Student: The target is the tRNA threonylcarbamoyladenosine biosynthesis protein TsaE: MISLGAEVGRLLGLGDVVSLEGPLGAGKTQFSKGLAVGLESHAEVSSPTFALVHEYDGGRVPVAHFDFYRLESADELLTTGYDDNVAEGVTIVEWGNKFPEVLPASALRFVFEVVDPSTRVVRLVS

The starting minibinder is: LRPRILERVFRLGRNAAGEPTLTITTTTEGGRRTRTFLAGDPAADAFRYRTLRDFISEHRREVAEDRARRRARQ

The two are predicted to dock like this:
């Protein structure tokens, strides 16, 4: 999962948004670790489920990592600086399908599935 | 004149010997192709990269075309 994310991260730049959709344990956090590797960030990547946002510095561009799971409405993003982060770097969004109206049309969507304990699937959705 | 790509799927699993595998399925208007590699195979790395690059480029192109079509209707 990390290698797949790293290859995607090498293709990202300023203004890119990546939506990660799927259940816990499907590989979203490992994919996000990969994204940071491909963006050349040295930060420790973890899911921001309770913090709403984590920021990763030191790479090619600033990286902001959001998780929409606990949000009750898209309006809650106004206080997080989401729009500024999207404009100023690369933005990783877990559960981005929860508020699709805040994602740019150019957002890259990845849908994660668990088939069995040893098998993970990632679908690239356009 | 390539067929339009409808879906790309990456499957991370193991073979019967327990070795890690990567299976890549591309679905187009002209059909579906599936390829399976051992995770350490250099051919897998090259194919995975090209598959991602091509998908991301096509997605970006489709978004630009849709935006142009919406402007033309205004």
């Amino acid at each position: 999962m990390i290698s797949l994310g790293a290859e995607v991260g090498r293709l990202l730049g300023l203004g890119d948004v990546v939506s990660l959709e799927g259940p816990l344990g499907a590989g979203k956090t490992q994919f996000s670790k990969g994204l940071a590797v491909g963006l050349e960030s040295h930060a420790e990547v973890s899911s921001p489920t309770f913090a709403l946002v984590h920021e990763y510095d030191g790479g090619r561009v600033p990286v902001a990592h959001f998780d929409f799971y606990r949000l009750e409405s898209a309006d809650e993003l106004l206080t997080t600086g989401y729009d500024d982060n999207v404009a100023e770097g690369v933005t990783i969004v877990e559960w981005g399908n929860k508020f699709p109206e805040v994602l740019p049309a150019s957002a890259l969507r990845f849908v994660f599935e668990v088939v069995d304990p040893s098998t993970r699937v990632v679908r690239l959705v356009s | 004149l390539r067929p339009r790509i409808l879906e790309r799927v990456f499957r991370l699993g193991r073979n019967a010997a327990g070795e890690p595998t990567l299976t890549i399925t591309t679905t187009t208007e002209g059909g579906r192709r599936t390829r399976t590699f051992l995770a350490g195979d250099p051919a897998a790395d090259a194919f995975r990269y090209r598959t991602l690059r091509d998908f991301i480029s096509e997605h970006r192109r489709e978004v630009a075309e849709d935006r142009a079509r919406r402007r033309a209707r205004q």

Where do they meet?

Tutor: The binder's first strand pairs with the target strand around Arg120 to Leu124. Its helix covers a hydrophobic patch of target Leu4, Val8, Leu11, Leu108 and Leu124, bordered by acidic Glu7 and Asp16. All structures and shifts in binding here are computed by a model rather than measured.

Student: With that design as the reference, what comes of phenylalanine in place of Arg8, tyrosine in place of His59 and methionine in place of Glu62?

Tutor: The trial ranks worse. Phe8 keeps the backbone hydrogen bond to target Leu124 but loses the packing there. On the helix, Tyr59 bonds to target Ala105 instead of Ser106, and Met62 finds no lasting partner.

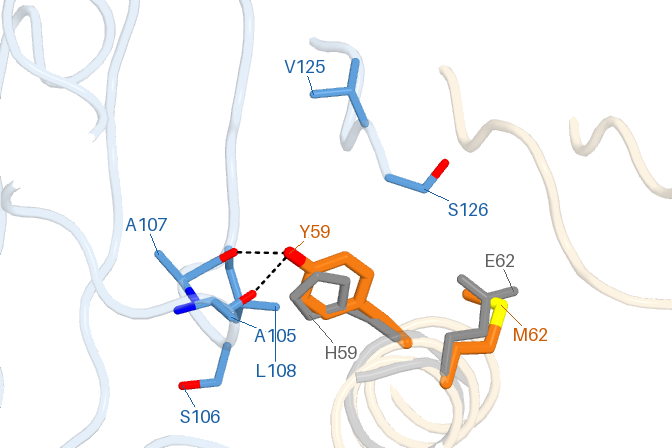
Tyrosine in place of His59 and methionine in place of Glu62 near target Ala105 to Leu108, with old side chains gray, new ones orange and target residues blue. In every panel, a dashed line is a polar contact in that particular model; the text goes by what most predictions agree on, which may be fewer bonds.

Student: And glutamate in place of Asp45, asparagine in place of Arg53 and proline in place of Glu62?

Tutor: These helix changes rank about level with the reference. Position 45 no longer crowds target Glu7 with a like charge, but Asn53 only grazes target Leu11, and binder His59 loses its hydrogen bonds. The effects may cancel.

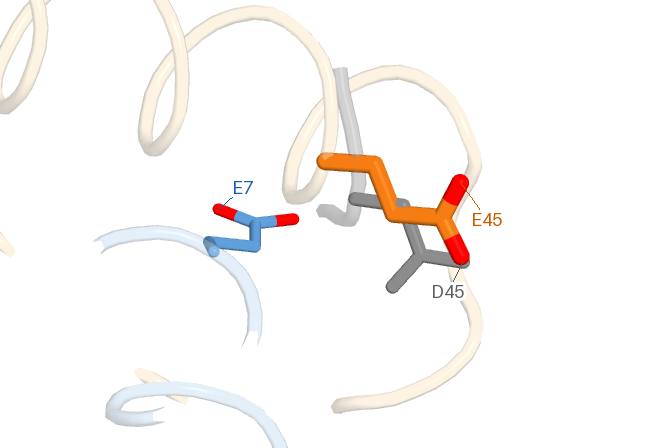
Glutamate in place of Asp45, with target Glu7.

Student: What about leucine in place of Phe10, asparagine in place of Asp45 and tyrosine in place of Arg53?

Tutor: This far outperforms the reference in silico and replaces it. Leu10 retains contact with target Leu4 and Leu124, Asn45 removes a negative charge beside target Glu7, and Tyr53 rests against target Leu11. Less repulsion and a more hydrophobic fit may help, though no change is isolated.

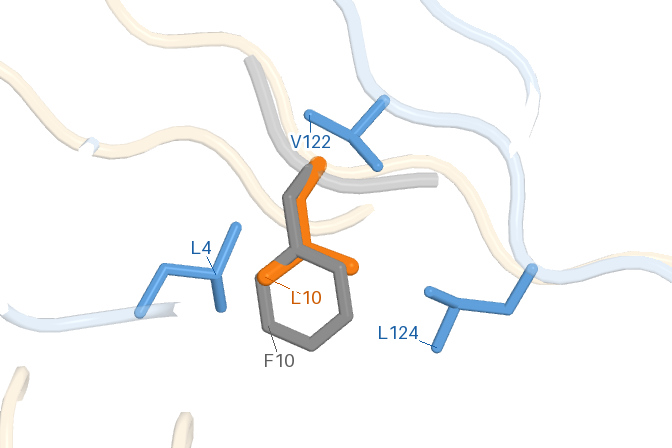
Leucine in place of Phe10, with target Leu4, Val122 and Leu124.

Student: Phenylalanine in place of Arg8, arginine in place of Leu12 and alanine in place of Arg35?

Tutor: That ranks far worse. The strand pairing survives, but Arg12 gives up leucine's contact with target Met1, and binder Leu10 and Leu52 lose some packing, plausibly loosening the interface. Position 35 has no stable contact either way.

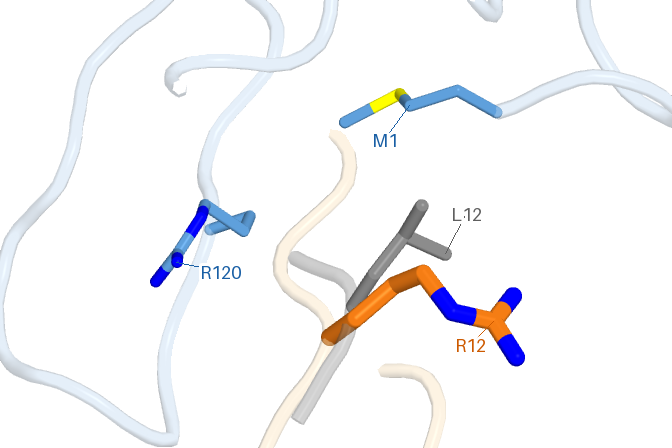
Arginine in place of Leu12, with target Met1 and Arg120.

Student: How does arginine in place of Leu12 fare with isoleucine in place of Glu19 and proline in place of Leu38?

Tutor: It underperforms heavily in silico. The binder shifts, pairing Arg12 with target Ser118 instead of Arg120, while binder Arg8 leaves target Leu124. Positions 19 and 38 lie outside the interface, though proline could disturb the binder's own sheet.

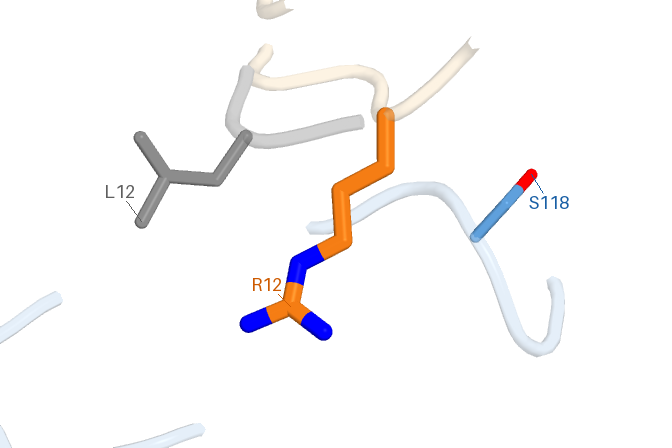
Arginine in place of Leu12 near target Ser118, with the old binder laid onto the new pose.

Student: Glutamate in place of Leu10, lysine in place of Arg48 and glycine in place of Arg60?

Tutor: Together they rank far worse. Lys48 preserves the salt bridge to target Glu7, but Gly60 loses both the bridge to target Asp16 and the bond to target Leu11's backbone. Glu10 drops target Leu124 and sets a charge against target Leu4, probably an unfavorable setting.

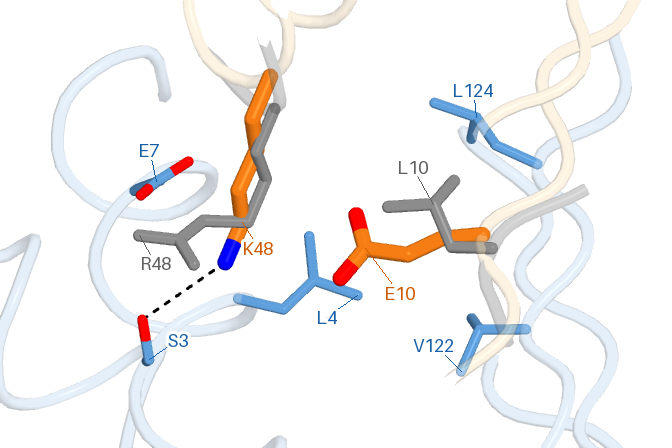
Glutamate in place of Leu10 and lysine in place of Arg48, with target Leu4, Glu7 and Leu124.

Student: What of glutamate in place of Arg14, tyrosine in place of Arg48 and isoleucine in place of Leu52?

Tutor: The design underperforms in silico. Glu14 meets target Ser118, and Tyr48 bonds to the target backbone at Ser3 and Leu4. Those gains may not repay losing the salt bridge to target Glu7 and position 52's contact with target Leu124.

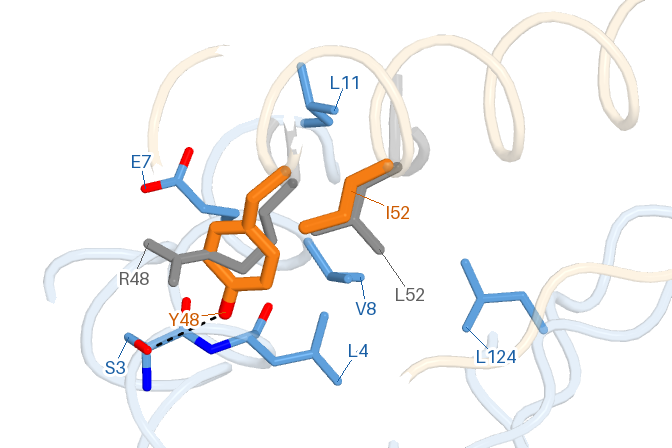
Isoleucine in place of Leu52 and tyrosine in place of Arg48, with target Leu4, Glu7, Val8 and Leu124.

Student: Histidine in place of Arg8, alanine in place of Arg11 and isoleucine in place of Val63?

Tutor: This ranks much worse. His8 and Ile63 keep their predecessors' contacts, but alanine cannot lie across target Thr119 and Val121 as arginine's long chain does. That may contribute, as may binder His59's lost bond to target Ala105.

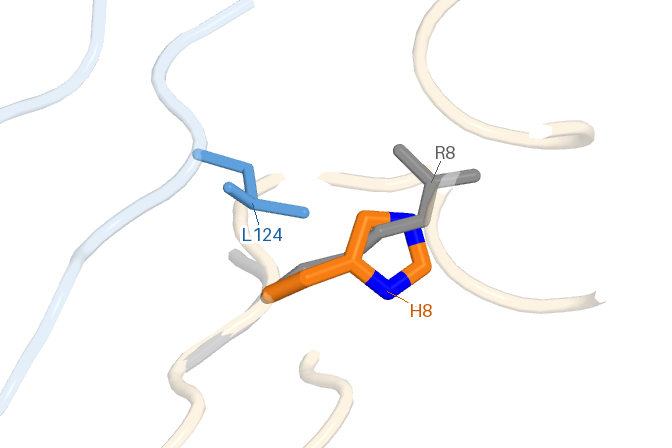
Histidine in place of Arg8, with target Leu124.

Student: And leucine in place of Arg14, tyrosine in place of Asn45 and tryptophan in place of Leu52?

Tutor: In silico, it underperforms by a wide margin. Trp52 adds contacts with target Glu7 and Phe110, Leu14 meets target Ser118, and Tyr45 only brushes target Glu7. Added contacts don't explain the result; perhaps the bulky ring displaces the helix, since binder Tyr53 leaves target Leu11.

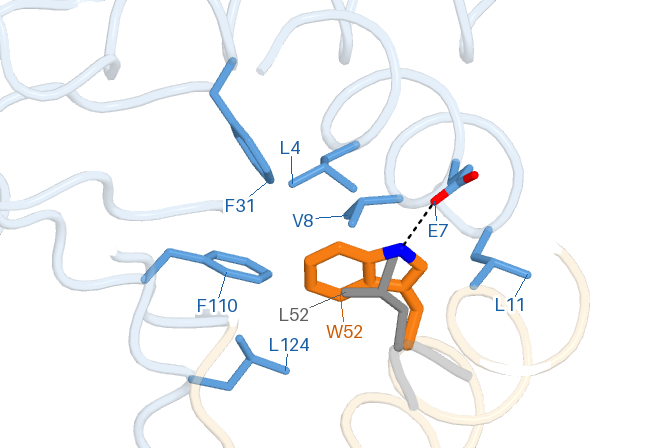
Tryptophan in place of Leu52, with target Leu4, Glu7, Val8, Phe110 and Leu124.

Student: Glutamine in place of Leu52, tryptophan in place of Glu62 and lysine in place of Arg67?

Tutor: The trial ranks far worse, and the binder cannot be placed reliably. Positions 62 and 67 contribute little contact in the reference, so suspicion falls on a polar amide facing target Leu4, Val8 and Leu124.

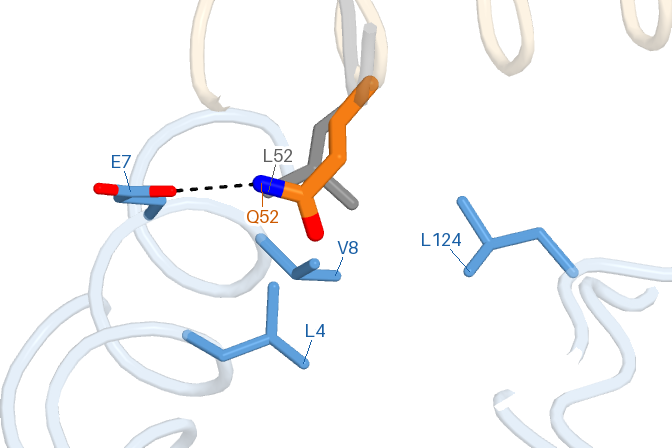
Glutamine in place of Leu52, with target Leu4, Val8 and Leu124.

Student: What happens with glutamine in place of Leu12, glutamine in place of Tyr49 and phenylalanine in place of Val63?

Tutor: They rank worse. Gln12 and Gln49 add hydrogen bonds to target Met1 and Glu7 respectively, Phe63 keeps valine's partners, and binder His59 loses its bond to target Ala105. These contacts offer no clear explanation.

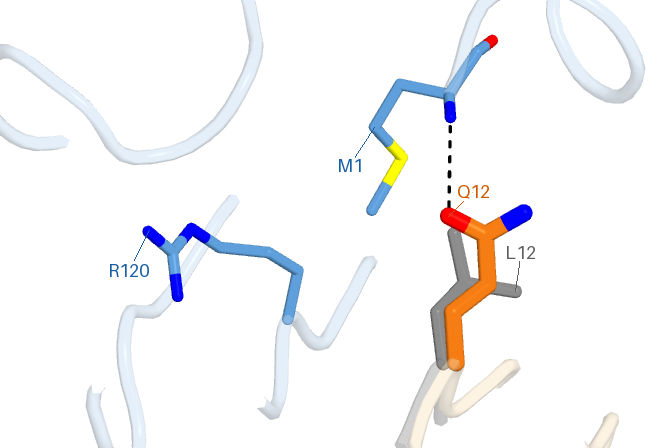
Glutamine in place of Leu12, with target Met1 and Arg120.

Student: Leucine in place of Asn45, glutamine in place of Leu52 and histidine in place of Phe55?

Tutor: That underperforms severely in silico, leaving the binder's placement uncertain. In the reference, Asn45 is peripheral, while Phe55 covers target Phe110, Leu124 and Val125. Making both 52 and 55 more polar probably undermines the helix's hydrophobic face.

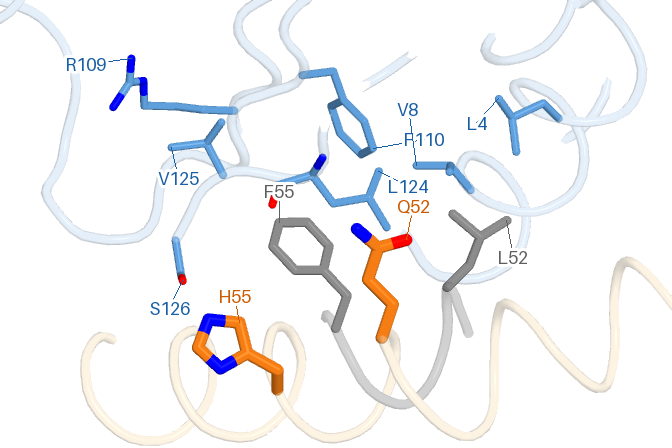
Histidine in place of Phe55 and glutamine in place of Leu52, laid onto the earlier pose near target Val8, Phe110 and Leu124.

Student: How about phenylalanine in place of Arg8, arginine in place of Leu12 and methionine in place of Arg48?

Tutor: It ranks better and becomes the reference. The strand pairing slides by two residues: binder Phe8 pairs with target Val122, binder Arg12 with target Ser118, and binder Arg4 with target Ser126. Phe8 and Met48 both touch target Leu4, perhaps offsetting the lost salt bridge to target Glu7. Both strand changes also appear in a far worse trial, so their value seems to depend on context.

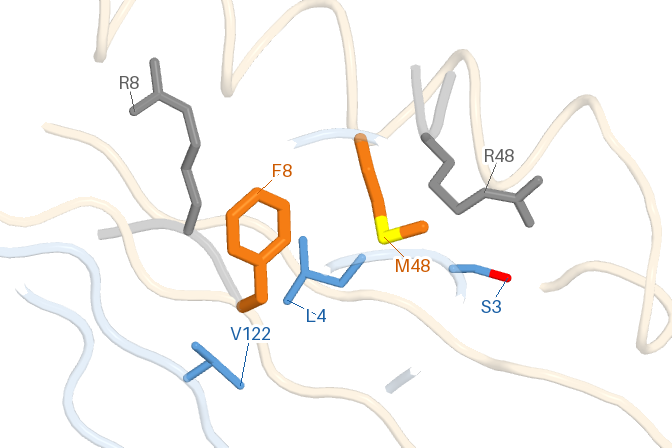
Phenylalanine in place of Arg8 and methionine in place of Arg48 near target Ser3, Leu4 and Val122, with the old binder laid onto the new pose.

Student: Asparagine in place of Phe8, proline in place of Val9 and phenylalanine in place of Arg12?

Tutor: This ranks far worse. Phe12 reaches target Met1, Leu4 and Val122 as the strand slips back, but Asn8 loses its hold on the target. Pro9 still touches target Val121, although proline generally suits strands poorly.

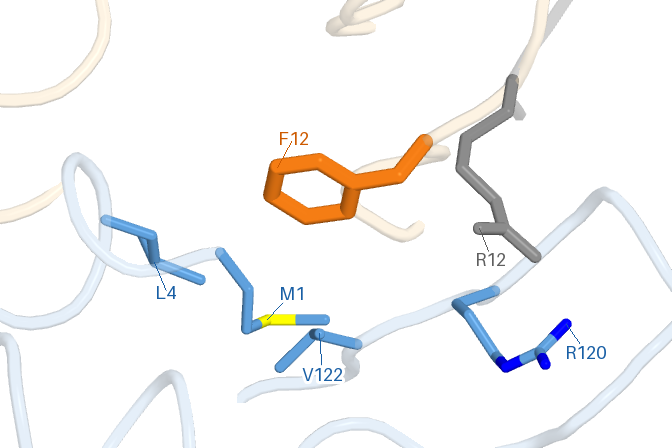
Phenylalanine in place of Arg12 near target Met1, Leu4 and Val122, with the old binder laid onto the new pose.

Student: And isoleucine in place of Pro3, arginine in place of Gly31 and leucine in place of Arg50?

Tutor: The ranking is essentially unchanged, so the reference stays. Loop position 3 only skims target Val125 and Ser126 either way, and the others make no lasting contact, which probably explains the indifference.

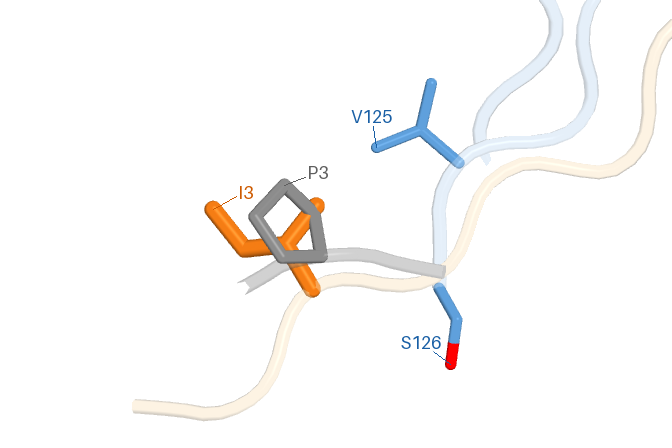
Isoleucine in place of Pro3, with target Val125 and Ser126.

Student: Phenylalanine in place of Arg4, glutamate in place of Leu6 and valine in place of Leu52?

Tutor: The combination underperforms in silico. Phe4 and Glu6 keep their backbone pairing, and Val52 keeps leucine's partners. The cost may lie in Arg4's lost side-chain bond to target Ser126, or in binder Ile56 leaving target Leu124.

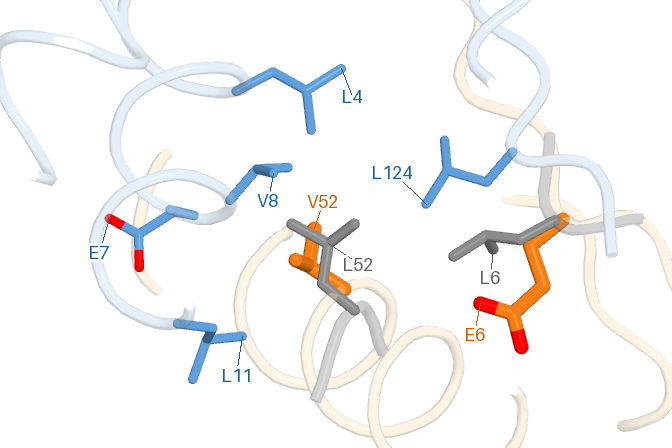
Valine in place of Leu52 and glutamate in place of Leu6, with target Glu7, Val8 and Leu124.

Student: What about asparagine in place of Phe8, serine in place of Tyr53 and tryptophan in place of Phe55?

Tutor: It ranks much worse. Ser53 still touches target Leu11 and Trp55 reaches target Leu108 and Phe110. However, Asn8 leaves target Leu4 and pairs with target Leu124, while binder Arg4 releases target Ser126, suggesting that the strand slips back.

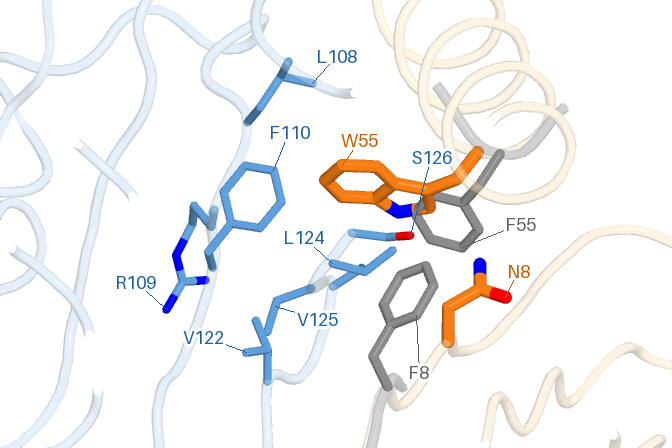
Tryptophan in place of Phe55 and asparagine in place of Phe8, with target Leu108, Phe110 and Leu124.

Student: Tyrosine in place of Phe8, aspartate in place of Asn45 and arginine in place of Ile56?

Tutor: This greatly underperforms in silico. Tyr8 keeps phenylalanine's contacts, but Asp45 trades a hydrogen bond with target Glu7 for likely repulsion. Arg56 gains a salt bridge to target Asp16 yet leaves target Leu124, and its charge may suit the hydrophobic patch poorly.

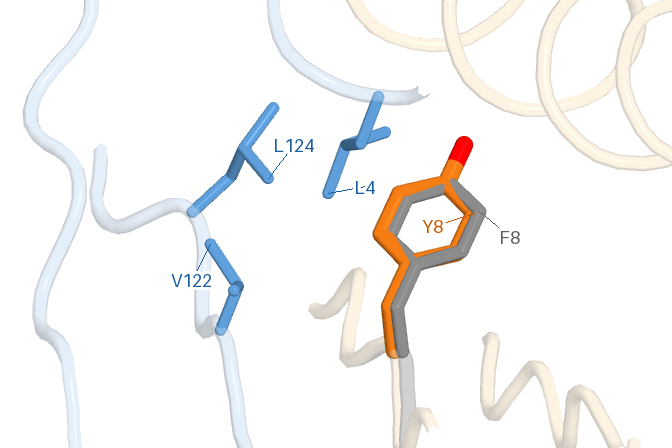
Tyrosine in place of Phe8, with target Leu4, Val122 and Leu124.

Student: Which design ranks best overall?

Tutor: The one carrying Phe8, Leu10, Arg12, Asn45, Met48 and Tyr53, which ranks far better than the start and has a confidently predicted interface: LRPRILEFVLRRGRNAAGEPTLTITTTTEGGRRTRTFLAGDPAANAFMYRTLYDFISEHRREVAEDRARRRARQ

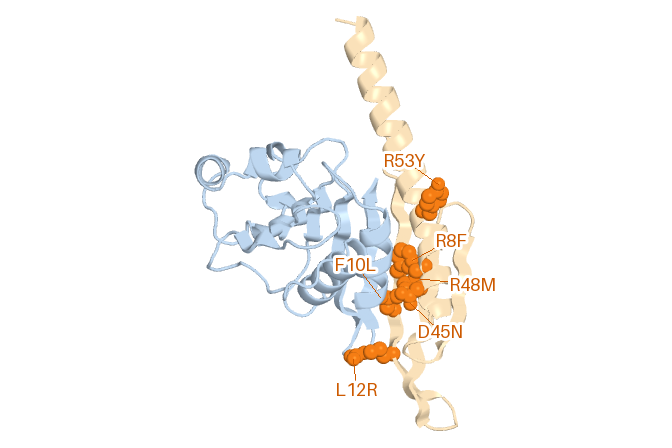
The final complex, with the target pale blue, the binder pale orange and side chains that differ from the start as orange spheres.

Student: So what does this target want from a binder?

Tutor: The predictions favor a strand paired along target Ser118 to Ser126, with hydrophobic binder residues 8 and 10 against target Leu4 and a long side chain at 11 over target Thr119.

On the helix, they favor methionine at 48 beside target Leu4, leucine at 52 against target Val8, tyrosine at 53 on target Leu11, and phenylalanine at 55 and isoleucine at 56 over target Leu124. Polar groups suit the rim: neutral Asn45 by target Glu7, His59 along the target backbone at Ser106 and Ala107, and Arg60 by target Asp16.

They disfavor designs with polar or oversized residues at 52, asparagine at 8, charges at 10 or 56, aspartate at 45 or prolines in strands. Because the changes come in groups, each single-position preference remains an inference.